The target was the transcription and mRNA export factor SUS1 from Pichiaceae.

Target sequence: MSDLYEKIQGELVSSGKYKEIYNLLETELRNSGWYDNFLNLTIDTVEGTPDSDLQFGKLVNMLQDKGIESVPDEVKVKVLQKIAQFLDDVVE

Starting minibinder sequence: NPIKELKEIVDEIEELIKEIKKLAKEGKEDNKEKRKELKEKLIKKILKFFISVPLIAIIIAYTLVKASGLDDDIEEAVKNFIRVGRLIIKYAAN

The predicted pose of the binder on its target:
């Protein structure tokens, strides 16, 4: 895991592709409606919590299901295809 | 290093929360606008965290498929996404 992962993420970062893929992901999350829905959930969660009770662990517990499980499969596929295309050009 | 950057985002979130809680404890009228500003920053950092996690999860899921000899199996990588994403959140947020 760590050796191959470090090679892959290292190539993506050093080539500038990591930032490119991040921007693709954010764009696709916005286009799918995920971004607006999650932003509204995050606003409601933070503003619905008394300031004295804010804890990141509790916020994560309230947000993580939507943050991970609601990411559309088509967004995952598009980003995966971009990563695969880049790495096919670099890693044989 | 994306995982290191993710932990830096967590540190920034926790610093924002500490500052908000400090100002709330002081209870001064003048700090209501500052607390609102800090909460807006907090919301933006939380979104950045939850966009960064899926990206790292996708990269790890792709790596797992490559390590298993299932080259370019996008469907198998997608199957790993939720499990890997939850592990990343657990690692970074705890």
């Amino acid at each position: 895991m760590s050796d191959l992962y470090e090679k892959i993420q290292g190539e993506l970062v050093s080539s500038g592709k990591y930032k490119e893929i991040y921007n693709l992901l954010e764009t696709e999350l916005r286009n799918s409606g995920w971004y607006d829905n999650f932003l509204n959930l995050t606003i409601d969660t933070v503003e619905g919590t008394p300031d004295s009770d804010l804890q990141f662990g509790k916020l994560v517990n309230m947000l993580q299901d939507k943050g991970i499980e609601s990411v559309p499969d088509e967004v995952k596929v598009k980003v995966l295809q971009k990563i695969a295309q880049f790495l096919d050009d670099v890693v044989e | 290093n994306p995982i290191k950057e993710l932990k830096e985002i967590v540190d920034e979130i926790e610093e924002l929360i500490k500052e908000i809680k400090k100002l709330a404890k002081e209870g001064k009228e003048d700090n209501k606008e500052k607390r609102k500003e800090l909460k807006e920053k907090l919301i933006k950092k939380i979104l950045k965290f939850f966009i960064s996690v899926p990206l790292i999860a996708i990269i790890i899921a792709y790596t797992l498929v490559k390590a298993s000899g299932l080259d370019d199996d996008i469907e198998e990588a997608v199957k790993n996404f939720i499990r890997v994403g939850r592990l990343i959140i657990k690692y970074a947020a705890n």

All structures and changes in binding described here came from prediction, and none was measured.

## Step 1: A24L+I74T

A24L+I74T left computed binding about the same. In the binder's first helix, A24 had only grazed target D51, whereas the longer leucine lay against both D51 and S52. In the third helix, threonine retained the isoleucine's contacts with target V77 and L80 despite being smaller and more polar. Neither mutation was kept.

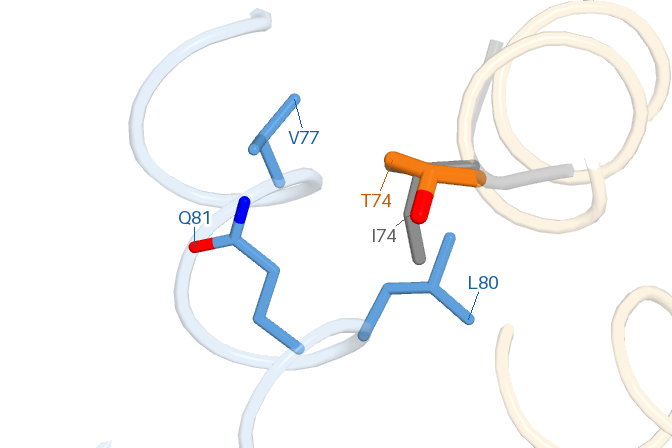
I74T beside target V77, L80 and Q81, with the old side chain in gray, the new one in orange and target residues in blue. Only one of the repeated predictions is pictured each time, with dashes for its possible hydrogen bonds; the text goes by what most predictions agree on, which may be fewer bonds.

## Step 2: P54I

P54I produced a predicted gain. The proline, in the binder's second helix, had rested against target I68, while isoleucine reached the hydrophobic group of L25, W34 and V71. Nearby, binder I51, V53 and L55 lost touch with target E26, I68 and I21, respectively. The branched side chain probably filled this nonpolar site better, and restoring the backbone hydrogen bond donor that proline lacks may also have steadied the helix. This design became the parent.

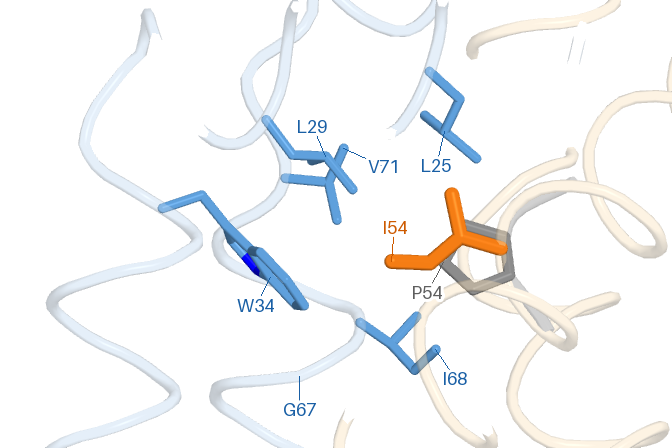
P54I among target L25, L29, W34, I68 and V71.

## Step 3: R35Y+I58M

With R35Y+I58M, the prediction hardly moved. Both sites lay in the binder's second helix. Tyrosine replaced the arginine's salt bridge to target D51 with a hydrogen bond and packing, and binder K28 formed a new bridge to D51, possibly compensating. Methionine met the same target residues as I58, namely K76, V79 and L80, although binder Y62 lost contact with target I8 and L80. The parent was retained.

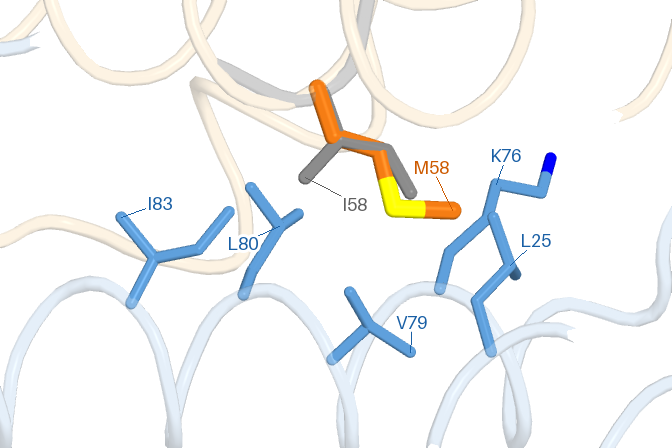
I58M near target L25, K76, V79, L80 and I83.

## Step 4: P2F

P2F was predicted to be harmless but brought no advantage. At the start of the binder's first helix, proline had packed against target Q9, V13 and Y18. Phenylalanine preserved these contacts, reached Y5 and made a backbone hydrogen bond to Q9. However, binder I3 and I59 both lost their hold on target Y5, so the ring may simply have traded one set of contacts for another. It was not adopted.

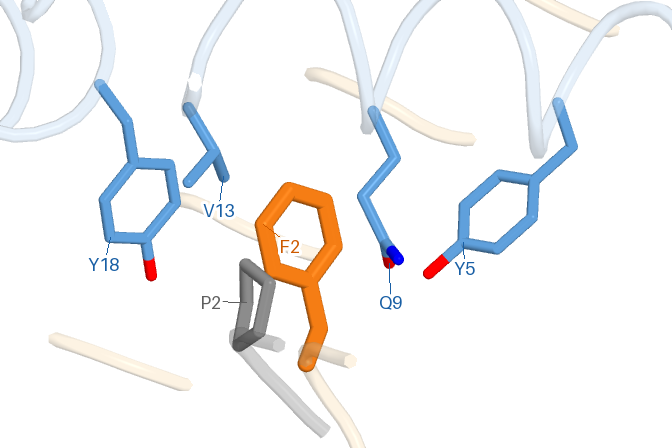
P2F beside target Y5, Q9, V13 and Y18.

## Step 5: P2M

P2M came out level with the parent in the prediction. Like phenylalanine, methionine reached target Y5 and made a backbone hydrogen bond to Q9, while binder I3 and I59 again parted from Y5. It kept the proline's packing on target Q9 and Y18 but gave up V13. A flexible hydrophobic side chain thus seemed no more useful here than an aromatic one, and the proline stayed.

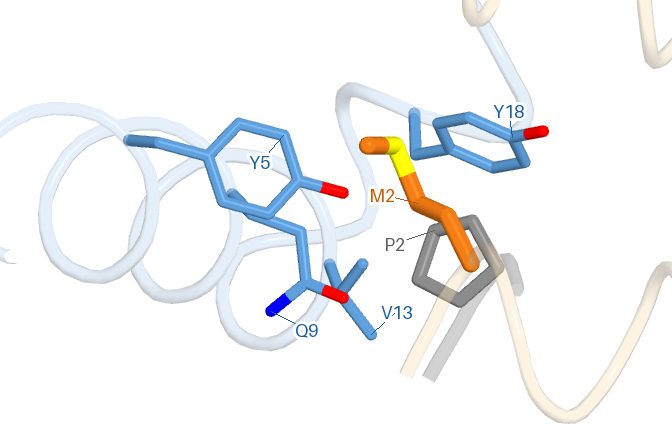
P2M with target Y5, Q9, V13 and Y18.

## Step 6: L64I

L64I made no appreciable difference to computed binding. Leucine, late in the binder's second helix, had touched target M1, but its isomer made no lasting contact with the target. Chain ends are often mobile, which could explain why this contact was worth so little. The mutation was set aside.

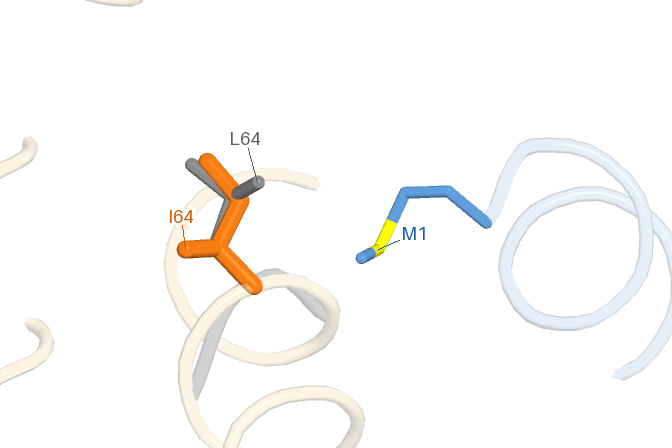
L64I near target M1.

## Step 7: I89W

I89W caused a large predicted loss. Isoleucine in the binder's third helix had packed against target I68, and tryptophan touched both I68 and Q64. Farther away, binder I3 lost contact with target Y5, but that had also happened in steps with no predicted penalty. The contacts alone therefore did not account for the loss. One plausible reading was that the bulky, rigid indole could not fit without disturbing the surrounding packing. The parent kept I89.

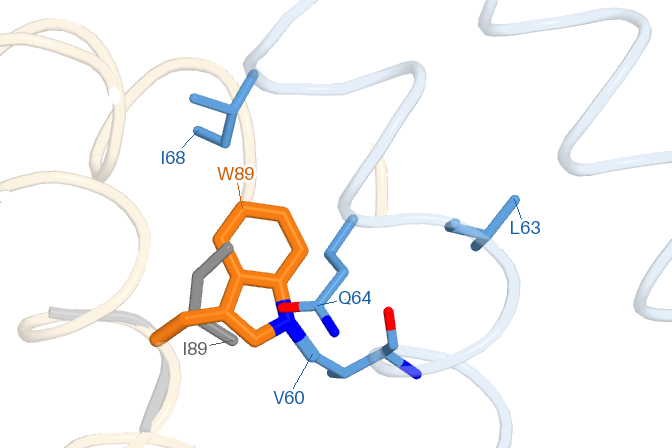
I89W beside target V60, L63, Q64 and I68.

## Step 8: S52T+I82D

The pair S52T+I82D was neutral in the prediction. Serine in the binder's second helix had only brushed target Y22, and threonine remained similarly marginal to Y18 and Y22. In the third helix, aspartate kept the isoleucine's contact with target I68, lost that with E69 and formed a salt bridge with K76. The bridge may have been offset by reduced nonpolar packing or by the nearby negative charge of E69. Neither change was carried forward.

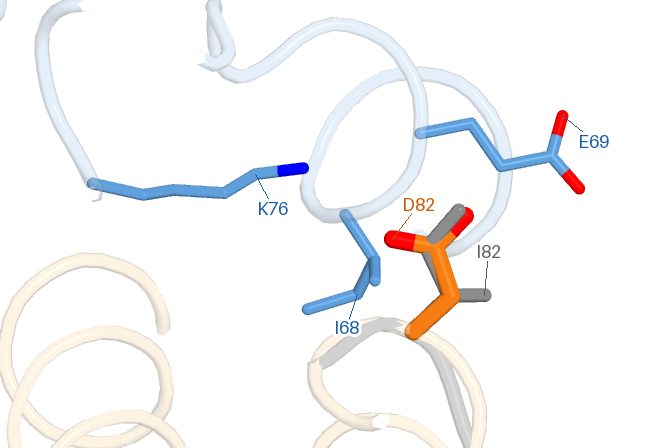
I82D with target I68, E69 and K76.

## Step 9: E14P+K48P

After E14P+K48P, computed binding went down. In the binder's first helix, proline packed against target F56, which E14 had scarcely reached. In the second, position 48 stayed at the fringe of target Y22. Binder F49 and F50 also gained contact with target V60, so the interface showed no obvious deficit. More likely, proline within a helix strained the backbone and interrupted its hydrogen bonding, although the effects of the two substitutions could not be separated. Both were discarded.

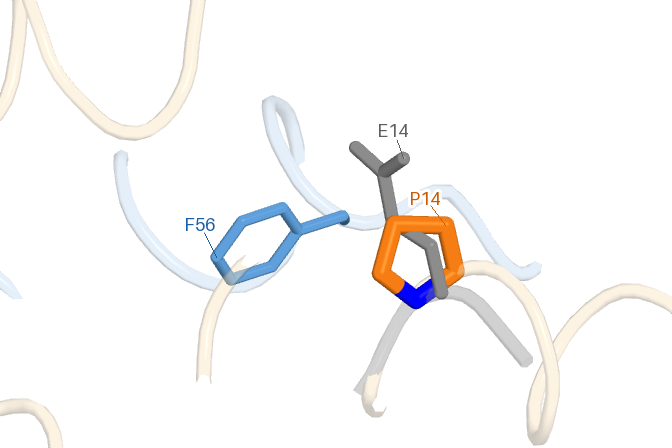
E14P next to target F56.

## Step 10: P2G

P2G had essentially no effect on predicted binding. Lacking a side chain, glycine only skimmed target Y5, Q9 and Y18, where proline had packed against Q9, V13 and Y18. At the binder's other end, A93 picked up target V60. Since phenylalanine, methionine and glycine all performed like proline, position 2 appeared to contribute little. The parent was unchanged.

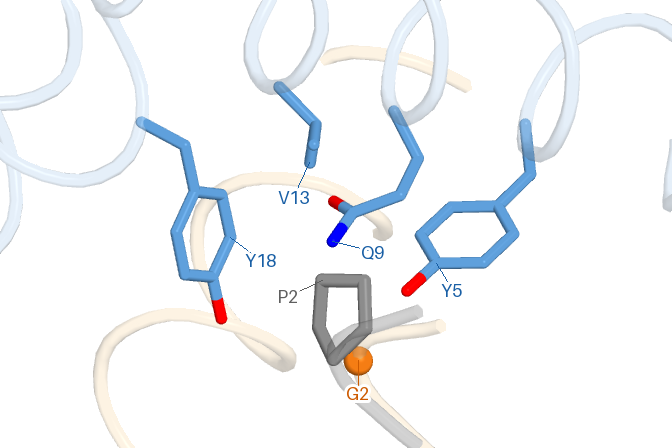
P2G near target Y5, Q9, V13 and Y18.

## Step 11: I3L

I3L was predicted to be neither helpful nor harmful. Isoleucine in the binder's first helix had lain against the ring of target Y5, and leucine made only glancing contact with it. This reinforced the impression that the binder's N-terminus was peripheral to the interface. Isoleucine was retained.

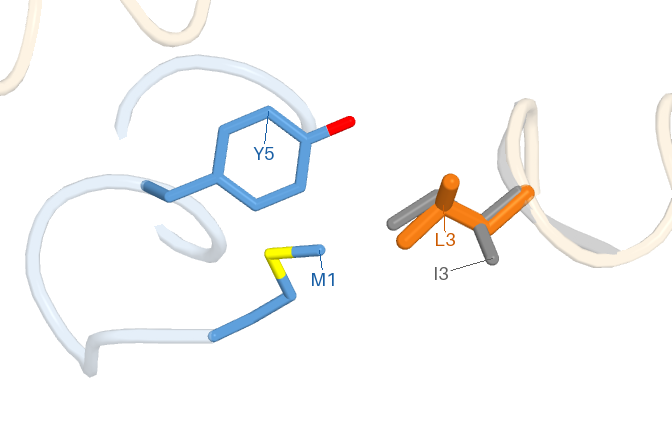
I3L beside target M1 and Y5.

## Step 12: D72Q+F81H

D72Q+F81H was predicted to diminish binding. Glutamine in the loop before the binder's third helix removed a negative charge close to target D88, which should have eased repulsion, but it made no stable contact of its own. Within that helix, F81 had packed against target I68, V71 and K76. Histidine still touched K76 and formed a hydrogen bond to it, but lost I68 and V71. Giving up this hydrophobic packing was the likelier cause, though neither mutation was tested alone. The pair was dropped.

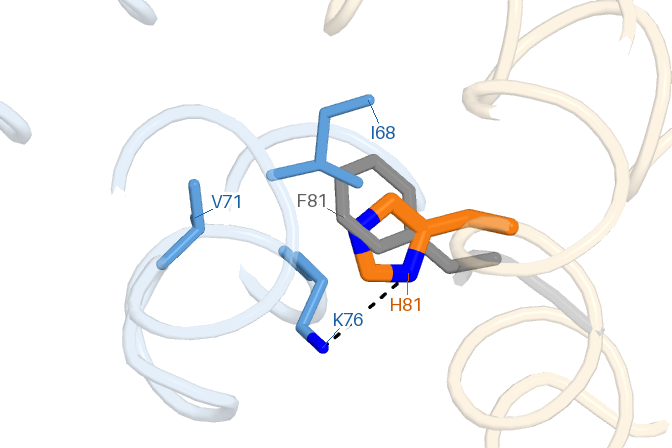
F81H with target I68, V71 and K76.

## Step 13: I51T

I51T left predicted binding close to that of the parent. Isoleucine in the binder's second helix had spanned target Y22, L25, L29, W34 and Y35, whereas the smaller, more polar threonine reached only Y22 and L25. The contacts did not explain why so much packing could be shed without a penalty. Binder I54, which also met target L25 and W34, may have cushioned the change. The mutation was not kept.

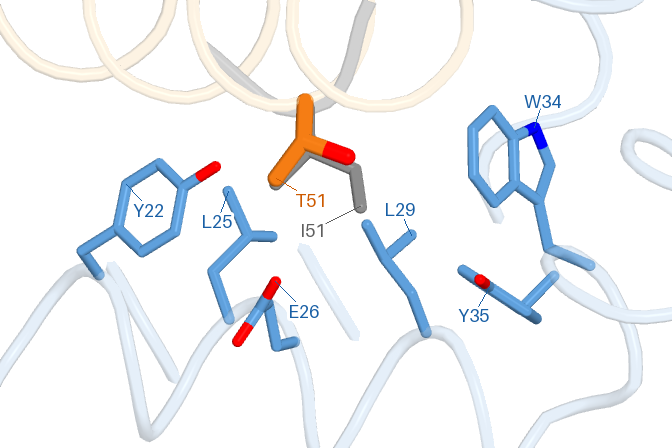
I51T among target Y22, L25, L29, W34 and Y35.

## Step 14: L47M+I58Y

L47M+I58Y came out behind in the prediction. In the binder's second helix, methionine kept the leucine's contacts with target Y35, F38 and L39 but lost T42. Tyrosine retained the packing of I58 on target K76, V79 and L80, added L25 and formed a hydrogen bond to the K76 backbone. Binder Y62 lost target L80, as it had in the neutral step involving I58M. The large, polar-tipped ring may have crowded a site suited to aliphatic residues, but poorer packing at position 47 was also possible. Neither mutation entered the parent.

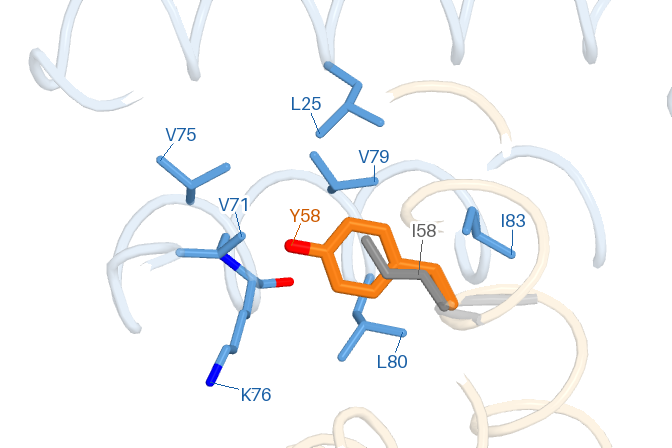
I58Y surrounded by target L25, V71, K76, V79, L80 and I83.

## Step 15: A24S+F81W

For A24S+F81W, the result was a predicted loss. Serine in the binder's first helix touched target D51, as the parent's alanine did, and tryptophan in the third met the same I68, V71 and K76 as phenylalanine. Binder D72 even moved away from the like charge of target D88. The contacts thus offered no explanation. The indole may have fitted less well, or serine, a weaker helix former than alanine, may have loosened the first helix. The parent stood.

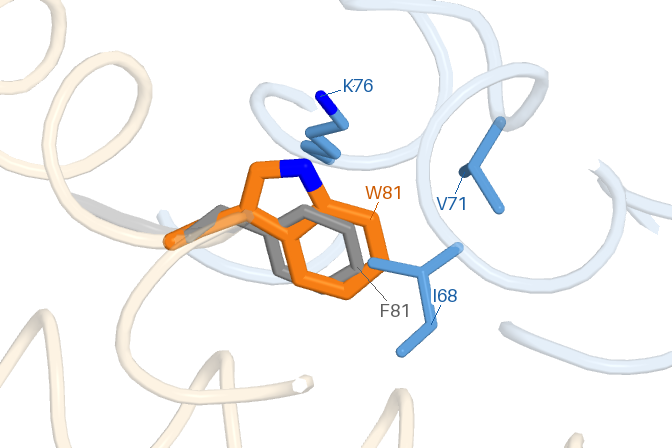
F81W against target I68, V71 and K76.

## Step 16: I58L+R86Y

I58L+R86Y was predicted to boost binding. Leucine in the binder's second helix preserved the contacts with target K76, V79 and L80, while binder L55 regained target I21 and binder Y62 lost L80. In the third helix, R86 had formed salt bridges with target D65 and E69. Tyrosine made hydrogen bonds to both instead and packed against Q64, I68 and E69.

The ring may have helped by covering nonpolar surface while keeping the polar partners engaged. Leucine, which favors helices more than isoleucine does, could also have contributed, so the gain belonged to the pair. Both mutations were carried forward.

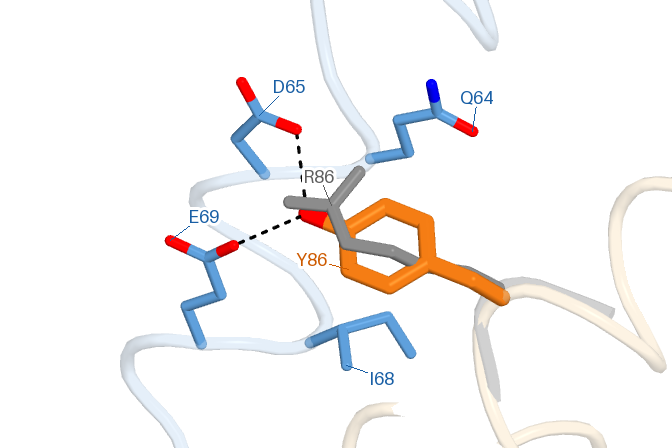
R86Y beside target Q64, D65, I68 and E69.

## The resulting design

The best design overall carried P54I+I58L+R86Y. It came out ahead of the starting minibinder in the prediction, and its interface was modelled with confidence.

Final sequence: NPIKELKEIVDEIEELIKEIKKLAKEGKEDNKEKRKELKEKLIKKILKFFISVILIALIIAYTLVKASGLDDDIEEAVKNFIRVGYLIIKYAAN

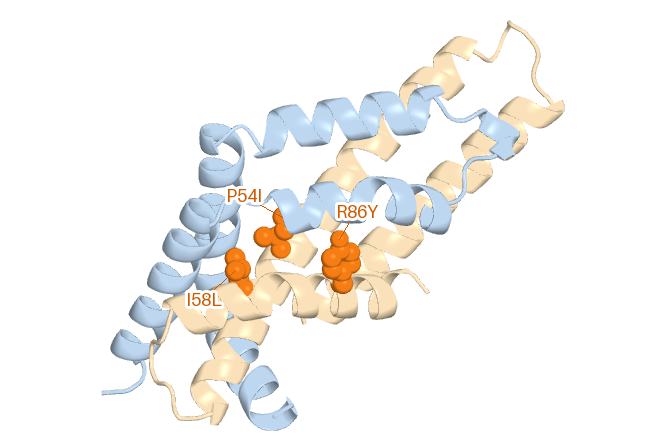
The final complex, with the target in pale blue, the binder in pale orange and the side chains that differ from the start as orange spheres.

## What the predictions favored

The predictions favored a largely hydrophobic interface built around the binder's second helix. The clearest preference was for isoleucine over proline at binder position 54, facing target L25, W34 and V71. At position 58, against target K76, V79 and L80, an aliphatic residue of moderate size appeared suitable. Binder L47, F50, L55, I59 and Y62 supplied further packing, while the first helix covered target F56 and binder R35 and K39 paired with target D51, although these contacts were mostly not tested individually.

On the third helix, the favored arrangement surrounded target I68 with binder F81, I89 and Y86, the last also hydrogen bonding to target D65 and E69. Binder positions 2, 3, 51 and 64 tolerated the substitutions tried but gained nothing from them.

The predictions argued most strongly against tryptophan at binder position 89. With less certainty, because the mutations came in pairs, they also disfavored prolines at helical positions 14 and 48, tyrosine at 58, and histidine or tryptophan at 81. Overall, computed binding appeared to reward side chains that fitted the target's nonpolar surfaces and suited a helix, rather than those that merely touched more of the target.